# Mutating a nanobody against the molybdopterin synthase sulfur carrier subunit

The target was the molybdopterin synthase sulfur carrier subunit from Gammaproteobacteria.

Target sequence: MKANQIHIRFFASLREAVGCAELVQPLSEACQAADLLTMLANRKELAAVDFAERNLLVAINQQLAGWQDWVTPGDEVAFFPPVTGG

Starting nanobody, numbered sequentially rather than by an antibody scheme: QVQLQESGGGLVQAGGSLRLSCATSTHTLSFNAMAWFRQAPGKEREFVAVLRPRVNIADYANSVKNRFTISRDNAKNTVYLQMNSLKPEDTAVYYCAALDRPARADRPENYGNWGQGTQVTVSS

This is the structural model for those sequences.
């Protein structure tokens, strides 16, 4: 399908700040995970979320990934903060 | 048109440090990425470091990891490159660049906004 997309999931305190557990991001060609998060940060409905102040991690298709790893249309991508110790 | 101006280059002994500055004519948060590239004589322009301001995520070329740090001062619309433990092979013209569209940030051909460059020379 030419109209490709990425399924995005948010966890923990990021999910609370974003206000939803998941959303769909249109993506017609591959990009790096850091670029994907930048696209999300540009969305008007997420304007109140300060992604820059958070120390986020990313998983691509349920595997922990790096910010320079490739995301392709059809992937599931999760963003979440690191586990906070007591 | 975005204007970028590098400063802070110069001559330094191996093992020394320099901090490069890149002042922009617009807010750094308006860019998908701000990056440093460098070009030595007879070589192609190569990626050094990138910062994605809206998400505060940085990345570095392997040759400079743990020696160079990219940072920003949003109040001054300025991006910095702190260069420590400099080596003669770091000798190059260093360019600041800004990316204003979704694309790979480590490729110089994706950047439409460039400074004029500042020379860094590391003597042995």
């Amino acid at each position: 399908m030419k109209a490709n997309q990425i399924h995005i999931r948010f966890f923990a305190s990021l999910r609370e700040a974003v206000g939803c557990a998941e959303l769909v991001q249109p993506l017609s060609e591959a990009c790096q995970a850091a670029d994907l998060l930048t696209m999300l940060a540009n969305r008007k409905e997420l304007a109140a979320v300060d992604f820059a102040e958070r120390n986020l991690l990313v998983a691509i298709n349920q595997q922990l990934a790096g910010w320079q790893d490739w995301v392709t249309p059809g992937d599931e991508v999760a963003f979440f903060p690191p586990v906070t110790g007591g | 048109q975005v204007q970028l101006q590098e400063s802070g280059g110069g001559l330094v002994q191996a093992g020394g440090s320099l901090r490069l500055s890149c002042a922009t004519s617009t807010h750094t948060l308006s860019f998908n990425a701000m990056a440093w590239f460098r070009q030595a004589p007879g070589k192609e322009r190569e990626f050094v470091a990138v910062l994605r301001p809206r998400v505060n995520i940085a990345d570095y070329a392997n040759s400079v990891k743990n020696r160079f740090t990219i940072s920003r001062d949003n109040a001054k619309n300025t991006v910095y490159l702190q260069m420590n433990s400099l080596k003669p092979e770091d000798t190059a013209v260093y360019y600041c660049a800004a990316l204003d569209r979704p694309a790979r940030a480590d490729r110089p051909e994706n950047y439409g906004n460039w400074g004029q460059g500042t020379q860094v020379t590391v003597s042995s």

All structures and outcomes below are computed predictions, and none has been checked by experiment.

## 1. Arg52→Tyr

Arg52→Tyr, in CDR2 of the starting nanobody, was predicted to weaken binding greatly. The arginine had formed a salt bridge with target Asp35, donated a hydrogen bond to Gln32 and rested against Ala34. The mutant could not be placed reliably on the target, perhaps because a neutral, rigid tyrosine could not reproduce that reach toward Asp35. The starting design remained the reference, the best design so far.

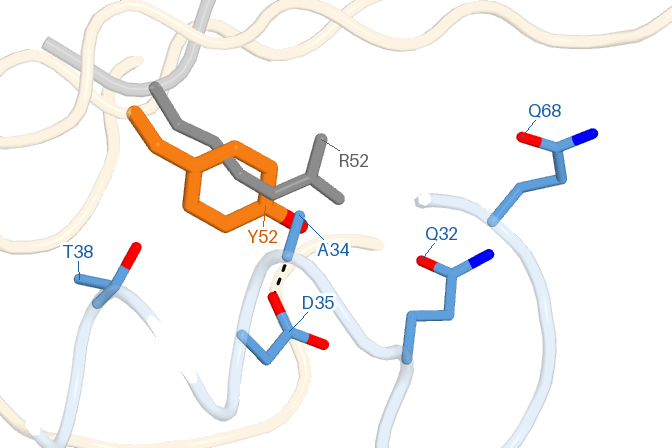
Arg52→Tyr near target Gln32, Ala34 and Asp35, with the old side chain gray, the new one orange and target residues blue. Here and below, any dashes link polar atoms that lie close in one sampled model; some don't hold up in repeat predictions, and the text doesn't count them.

## 2. Pro102→Ser

With Pro102→Ser in CDR3, predicted binding was essentially unchanged. Proline had only grazed target Met39, whereas serine packed against it. A small polar side chain probably gained little from a greasy methionine, and the reference kept its proline.

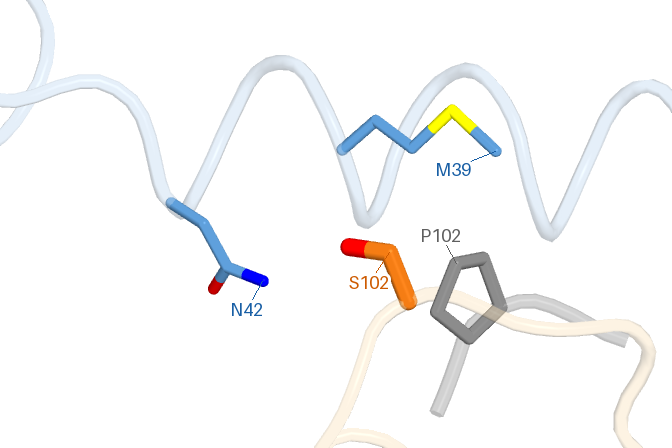
Pro102→Ser beside target Met39 and Asn42.

## 3. Arg52→Tyr and Arg54→Leu

Combining Arg52→Tyr with Arg54→Leu, both in CDR2, made the modelled interaction much weaker. Besides the salt bridge from position 52, this removed the arginine that had lain against target Asn42 and hydrogen-bonded to it, a bond leucine's side chain cannot make. No dependable binding mode emerged. Tyr52 alone had already done as much, so the leucine's own effect was unknown.

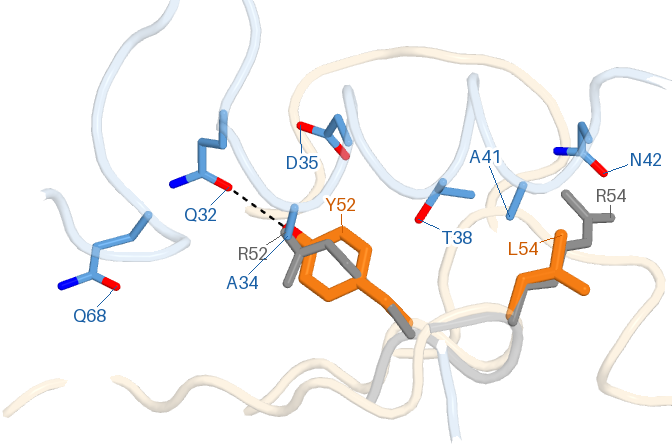
Arg52→Tyr and Arg54→Leu with target Gln32, Asp35, Thr38 and Asn42.

## 4. Asn56→Pro

The predicted effect of Asn56→Pro was strongly negative. This CDR2 asparagine had sat against Ala52 of the target, and without it the nanobody's placement became uncertain. Proline restricts the backbone and lacks an amide hydrogen, so it may have distorted the loop carrying most of the starting contacts.

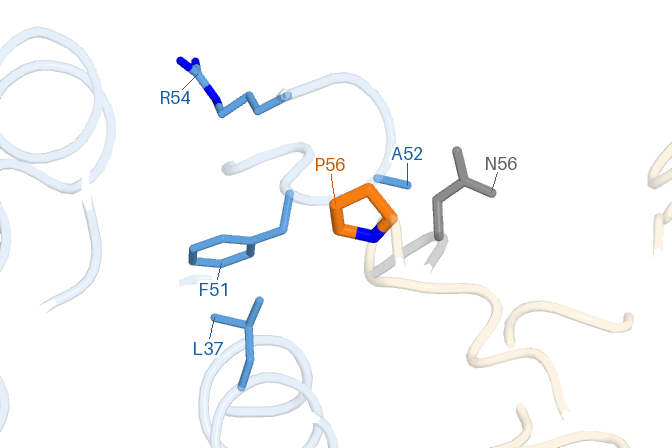
Asn56→Pro near the target's Leu37, Phe51 and Ala52.

## 5. Pro102→Ala and Arg104→Ala

The CDR3 pair Pro102→Ala and Arg104→Ala was expected to hurt binding. Ala102 moved into closer contact with target Met39. However, where Arg104 had packed on target Trp70, Ala104 only brushed that ring and Asp35. Lost packing or a looser loop could have been responsible, and this mutant could not separate the two mutations. Neither was kept.

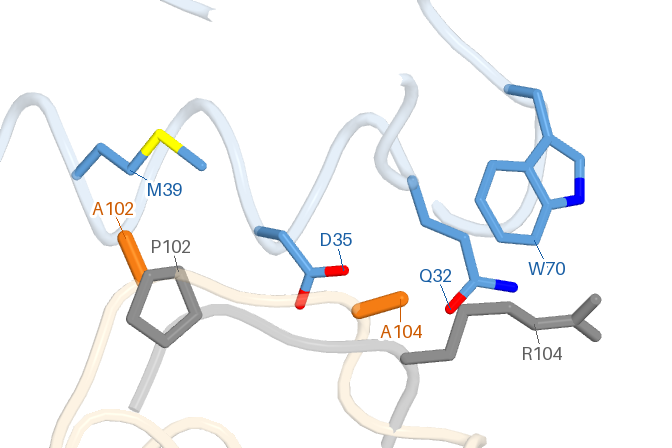
Pro102→Ala and Arg104→Ala with target Asp35, Met39 and Trp70.

## 6. Arg52→Trp and Ala105→Val

Arg52→Trp in CDR2 and Ala105→Val in CDR3 were together predicted to strengthen binding. Tryptophan gave up the salt bridge and the bond to target Gln32, but hydrogen-bonded to Asp35 and packed against both Ala34 and Trp67. Its indole offers an NH donor on a broad nonpolar face, which plausibly suited this mixed patch better than tyrosine's geometry had. Ala105 had scarcely reached target Gln32, whereas Val105 made a backbone hydrogen bond to it and leaned on Gln68.

The surroundings shifted too. Nanobody Asn32 gained a hydrogen bond to target Asp35, Arg54 and Val55 met target Thr38, and Ile57 lost contact with target Ala34. Neither mutation could take sole credit, and both entered the new reference.

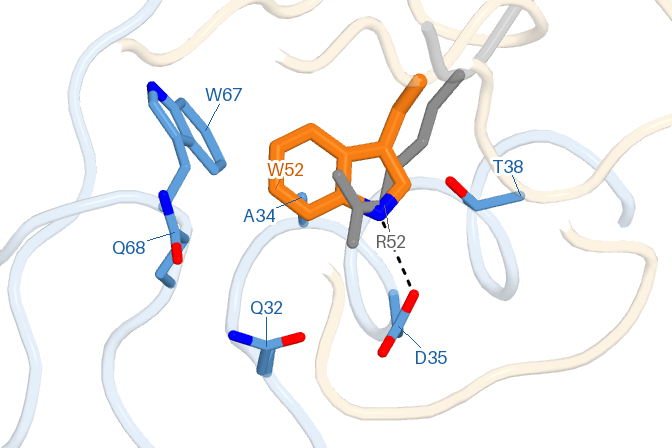
Arg52→Trp among target Gln32, Ala34, Asp35, Trp67 and Gln68.

## 7. Arg104→Ala

Predicted binding was improved by Arg104→Ala, this time made alone on the new reference. Both side chains packed on target Trp70, so the contacts did not explain the gain. Alanine may have preserved the useful contact without the cost of immobilizing a long, charged chain. The contrast with mutant 5 could have reflected either Pro102→Ala there or the changed background here. Ala104 was carried forward.

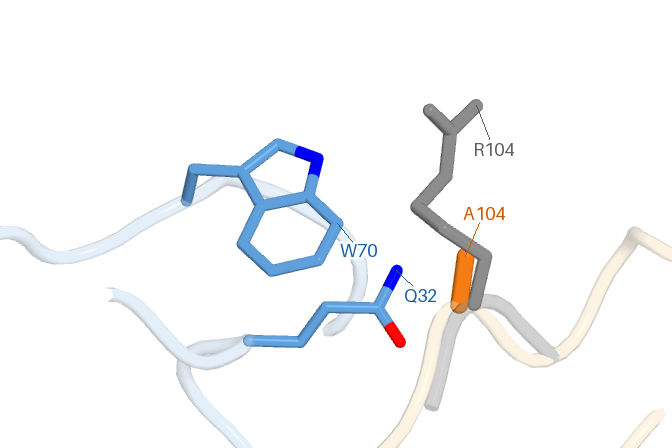
Arg104→Ala beside target Trp70 and Gln32.

## 8. Asn56→Ser

The modelled interaction got weaker with Asn56→Ser. In the reference, this CDR2 asparagine both touched target Ala52 and hydrogen-bonded to its backbone. Serine kept the touch but lost the bond, probably because its hydroxyl did not extend as far as the amide. Asn56 stayed.

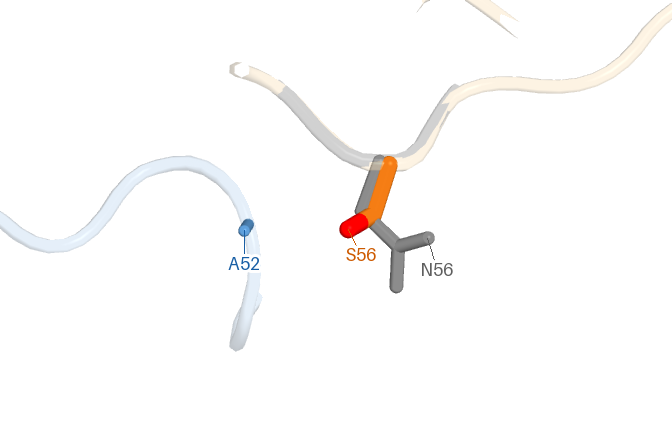
Asn56→Ser next to target Ala52.

## 9. Arg54→Lys

Arg54→Lys in CDR2 had a positive predicted effect. By now the arginine was resting on target Thr38, without its original bond to Asn42. Lysine kept the Thr38 contact and added one with Ala41. The charge was the same, so the benefit may have come from a slimmer chain fitting along the target helix. This mutant became the reference.

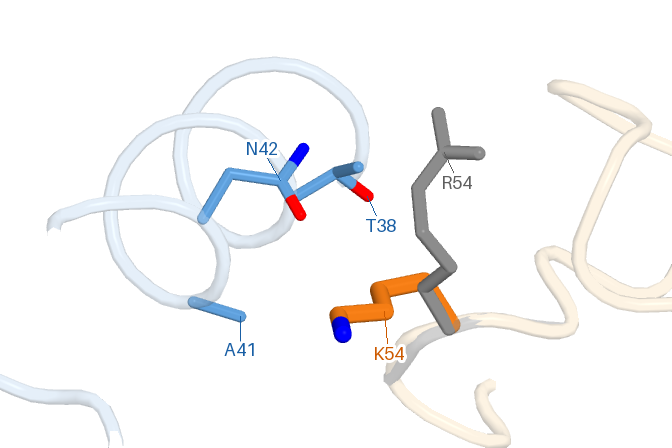
Arg54→Lys with target Thr38, Ala41 and Asn42.

## 10. Trp52→Tyr and Lys54→Arg

Making Trp52→Tyr and Lys54→Arg together sharply reduced predicted binding, and no trustworthy complex was obtained. Trp52 had spanned target Ala34, Trp67 and Gln68 while bonding to Asp35, and Lys54 had covered Thr38 and Ala41. Arginine at 54 had been compatible with earlier references, whereas every Tyr52 mutant had lacked a reliable placement. Tyrosine was therefore the likelier main cause.

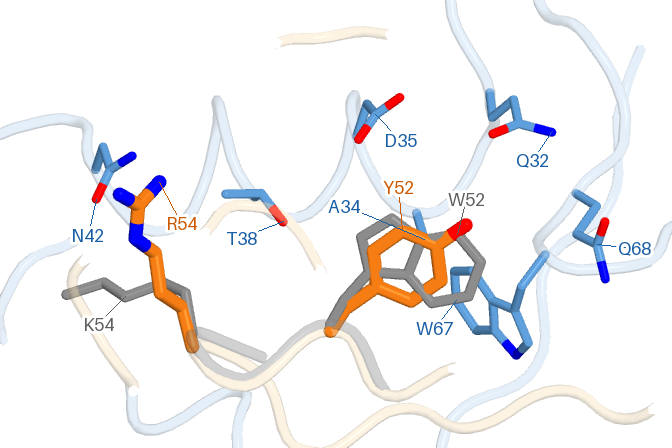
Trp52→Tyr and Lys54→Arg, laid onto the reference's pose, near target Ala34, Asp35, Thr38 and Trp67.

## 11. Ala58→Val

Ala58→Val in CDR2 was predicted to weaken binding. Both residues made only glancing contact with target Trp67, leaving the loss unexplained by the interface. The branched valine might have crowded the nanobody's own structure. The alanine was retained.

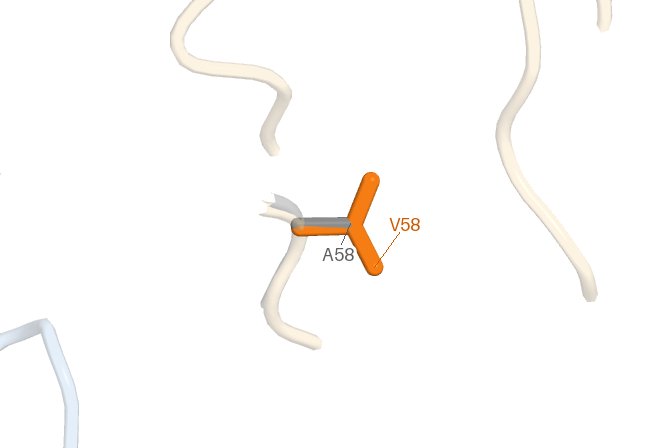
Ala58→Val, with no target residue close enough to be drawn.

## 12. Thr28→Ile

Thr28→Ile in CDR1 left predicted binding about the same. Neither side chain made lasting contact with the target, so the extra hydrophobic surface apparently had nothing to bury itself against. The reference did not change.

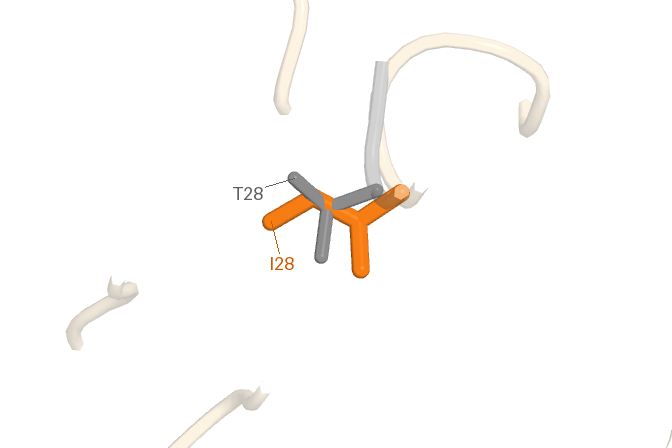
Thr28→Ile, with no target residue near enough to appear.

## 13. Val55→Asp and Ile57→Val

For Val55→Asp with Ile57→Val, both in CDR2, the predicted effect was severely negative. Val55 had packed against target Leu37 and Ile57 against target Trp67, and the mutant's position could no longer be established. Burying a carboxylate beside leucine would be costly, and shortening isoleucine could leave a gap, but their shares of the loss were unknown.

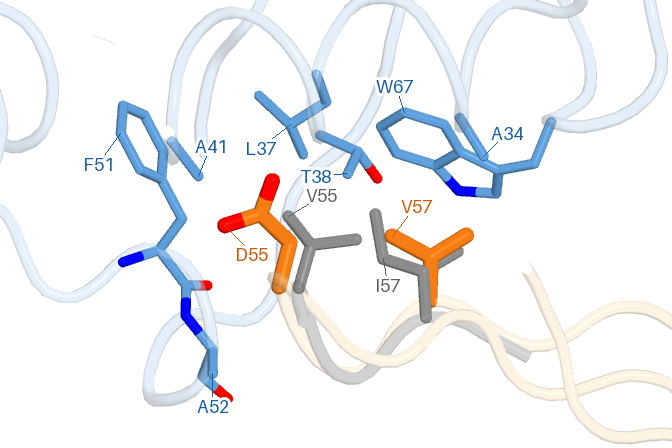
Val55→Asp and Ile57→Val, laid onto the reference's pose, near target Ala34, Leu37 and Trp67.

## 14. Val55→Gly

On its own, Val55→Gly made the modelled interaction far weaker, again without a convincing arrangement of the two proteins. Glycine removed the side chain that had covered target Leu37 and would also have made CDR2 more flexible. Together with the aspartate mutant, this suggested that position 55 needed nonpolar bulk. Val55 remained.

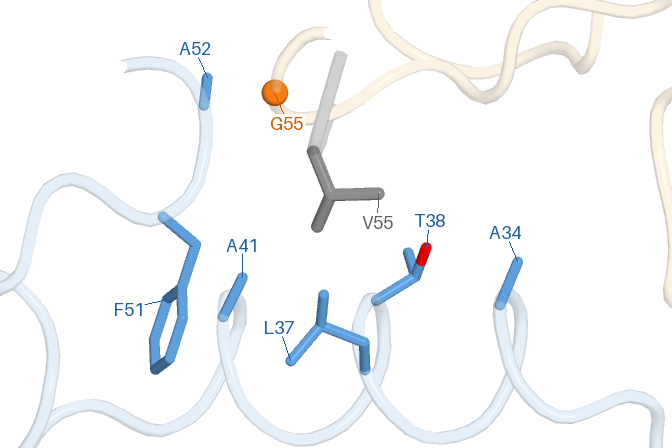
Val55→Gly, laid onto the reference's pose, near target Leu37, Thr38 and Phe51.

## 15. Asp106→Lys

Predicted binding was reduced by Asp106→Lys in CDR3. Aspartate had hardly met target Gln68, while lysine packed against it, so the added contact did not account for the outcome. Reversing the charge may have disturbed interactions within the loop. The mutation was dropped.

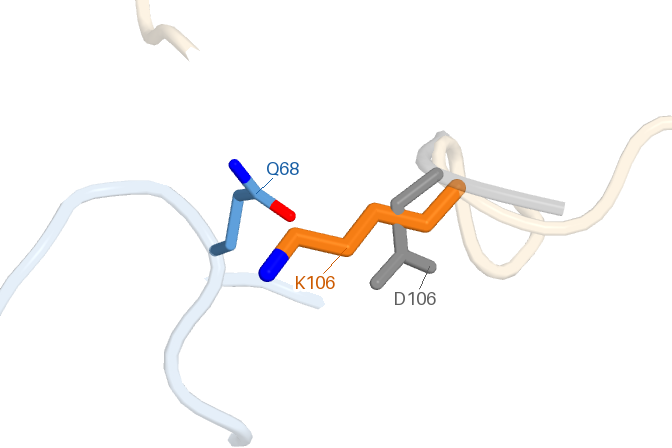
Asp106→Lys beside target Gln68.

## 16. Asn32→Lys and Ile57→Leu

Asn32→Lys in CDR1 with Ile57→Leu in CDR2 was expected to hurt binding greatly. Locally, both looked attractive: lysine replaced a hydrogen bond to target Asp35 with a salt bridge, and leucine touched target Ala34 and Leu37 as well as Trp67. Elsewhere, though, Trp52 lost its bond to target Asp35, Pro102 lost its packing on the same residue, and Lys54 left target Ala41.

Lysine may have competed for Asp35, or leucine may have nudged CDR2 out of place. In either case, the new contacts seemed to come at the expense of established ones, and the reference stood.

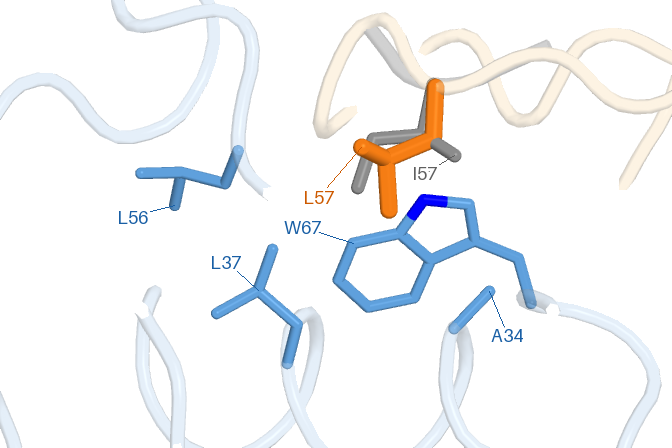
Ile57→Leu among target Ala34, Leu37, Leu56 and Trp67.

## What the predictions favored

The best design was mutant 9, carrying Arg52→Trp, Arg54→Lys, Arg104→Ala and Ala105→Val. Its predicted binding was much stronger than that of the starting nanobody, and its interface was modelled with confidence.

Final sequence: QVQLQESGGGLVQAGGSLRLSCATSTHTLSFNAMAWFRQAPGKEREFVAVLWPKVNIADYANSVKNRFTISRDNAKNTVYLQMNSLKPEDTAVYYCAALDRPAAVDRPENYGNWGQGTQVTVSS

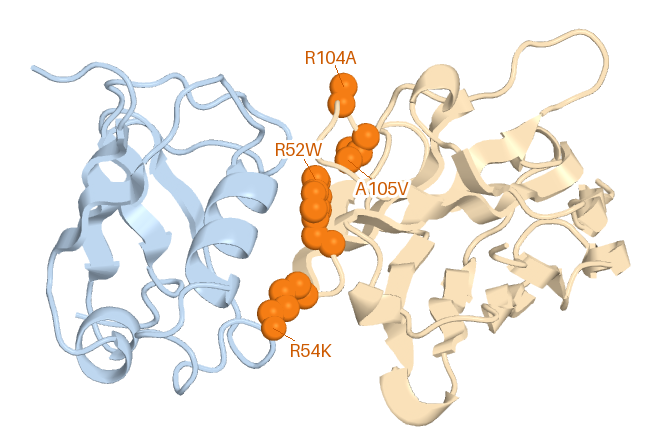
The whole final complex, with the target pale blue, the nanobody pale orange and the side chains that differ from the start as orange spheres.

CDR2 carried most of the interface. The predictions favored tryptophan at nanobody position 52, bonding to target Asp35 while covering Ala34, Trp67 and Gln68. They preferred lysine at 54 along target Thr38 and Ala41, nonpolar valine at 55 on target Leu37, and asparagine at 56 to reach the backbone of target Ala52. Ile57 packed on target Trp67 and Asp59 hydrogen-bonded to target Gln68, although neither was mutated alone.

Around this core, the favored design used a neutral hydrogen bond from CDR1 Asn32 to target Asp35, and compact nonpolar residues in CDR3. These were Pro102 against target Asp35, Ala104 against Trp70, and Val105 against Gln68, with a backbone bond to Gln32.

The predictions argued against tyrosine at 52, glycine at 55, proline or serine at 56, valine at 58 and lysine at 106, as well as the pairs Asp55 with Val57 and Lys32 with Leu57. Above all, they favored keeping the hydrogen bonds to target Asp35 and the nonpolar packing beside them intact over adding contacts that disturbed them.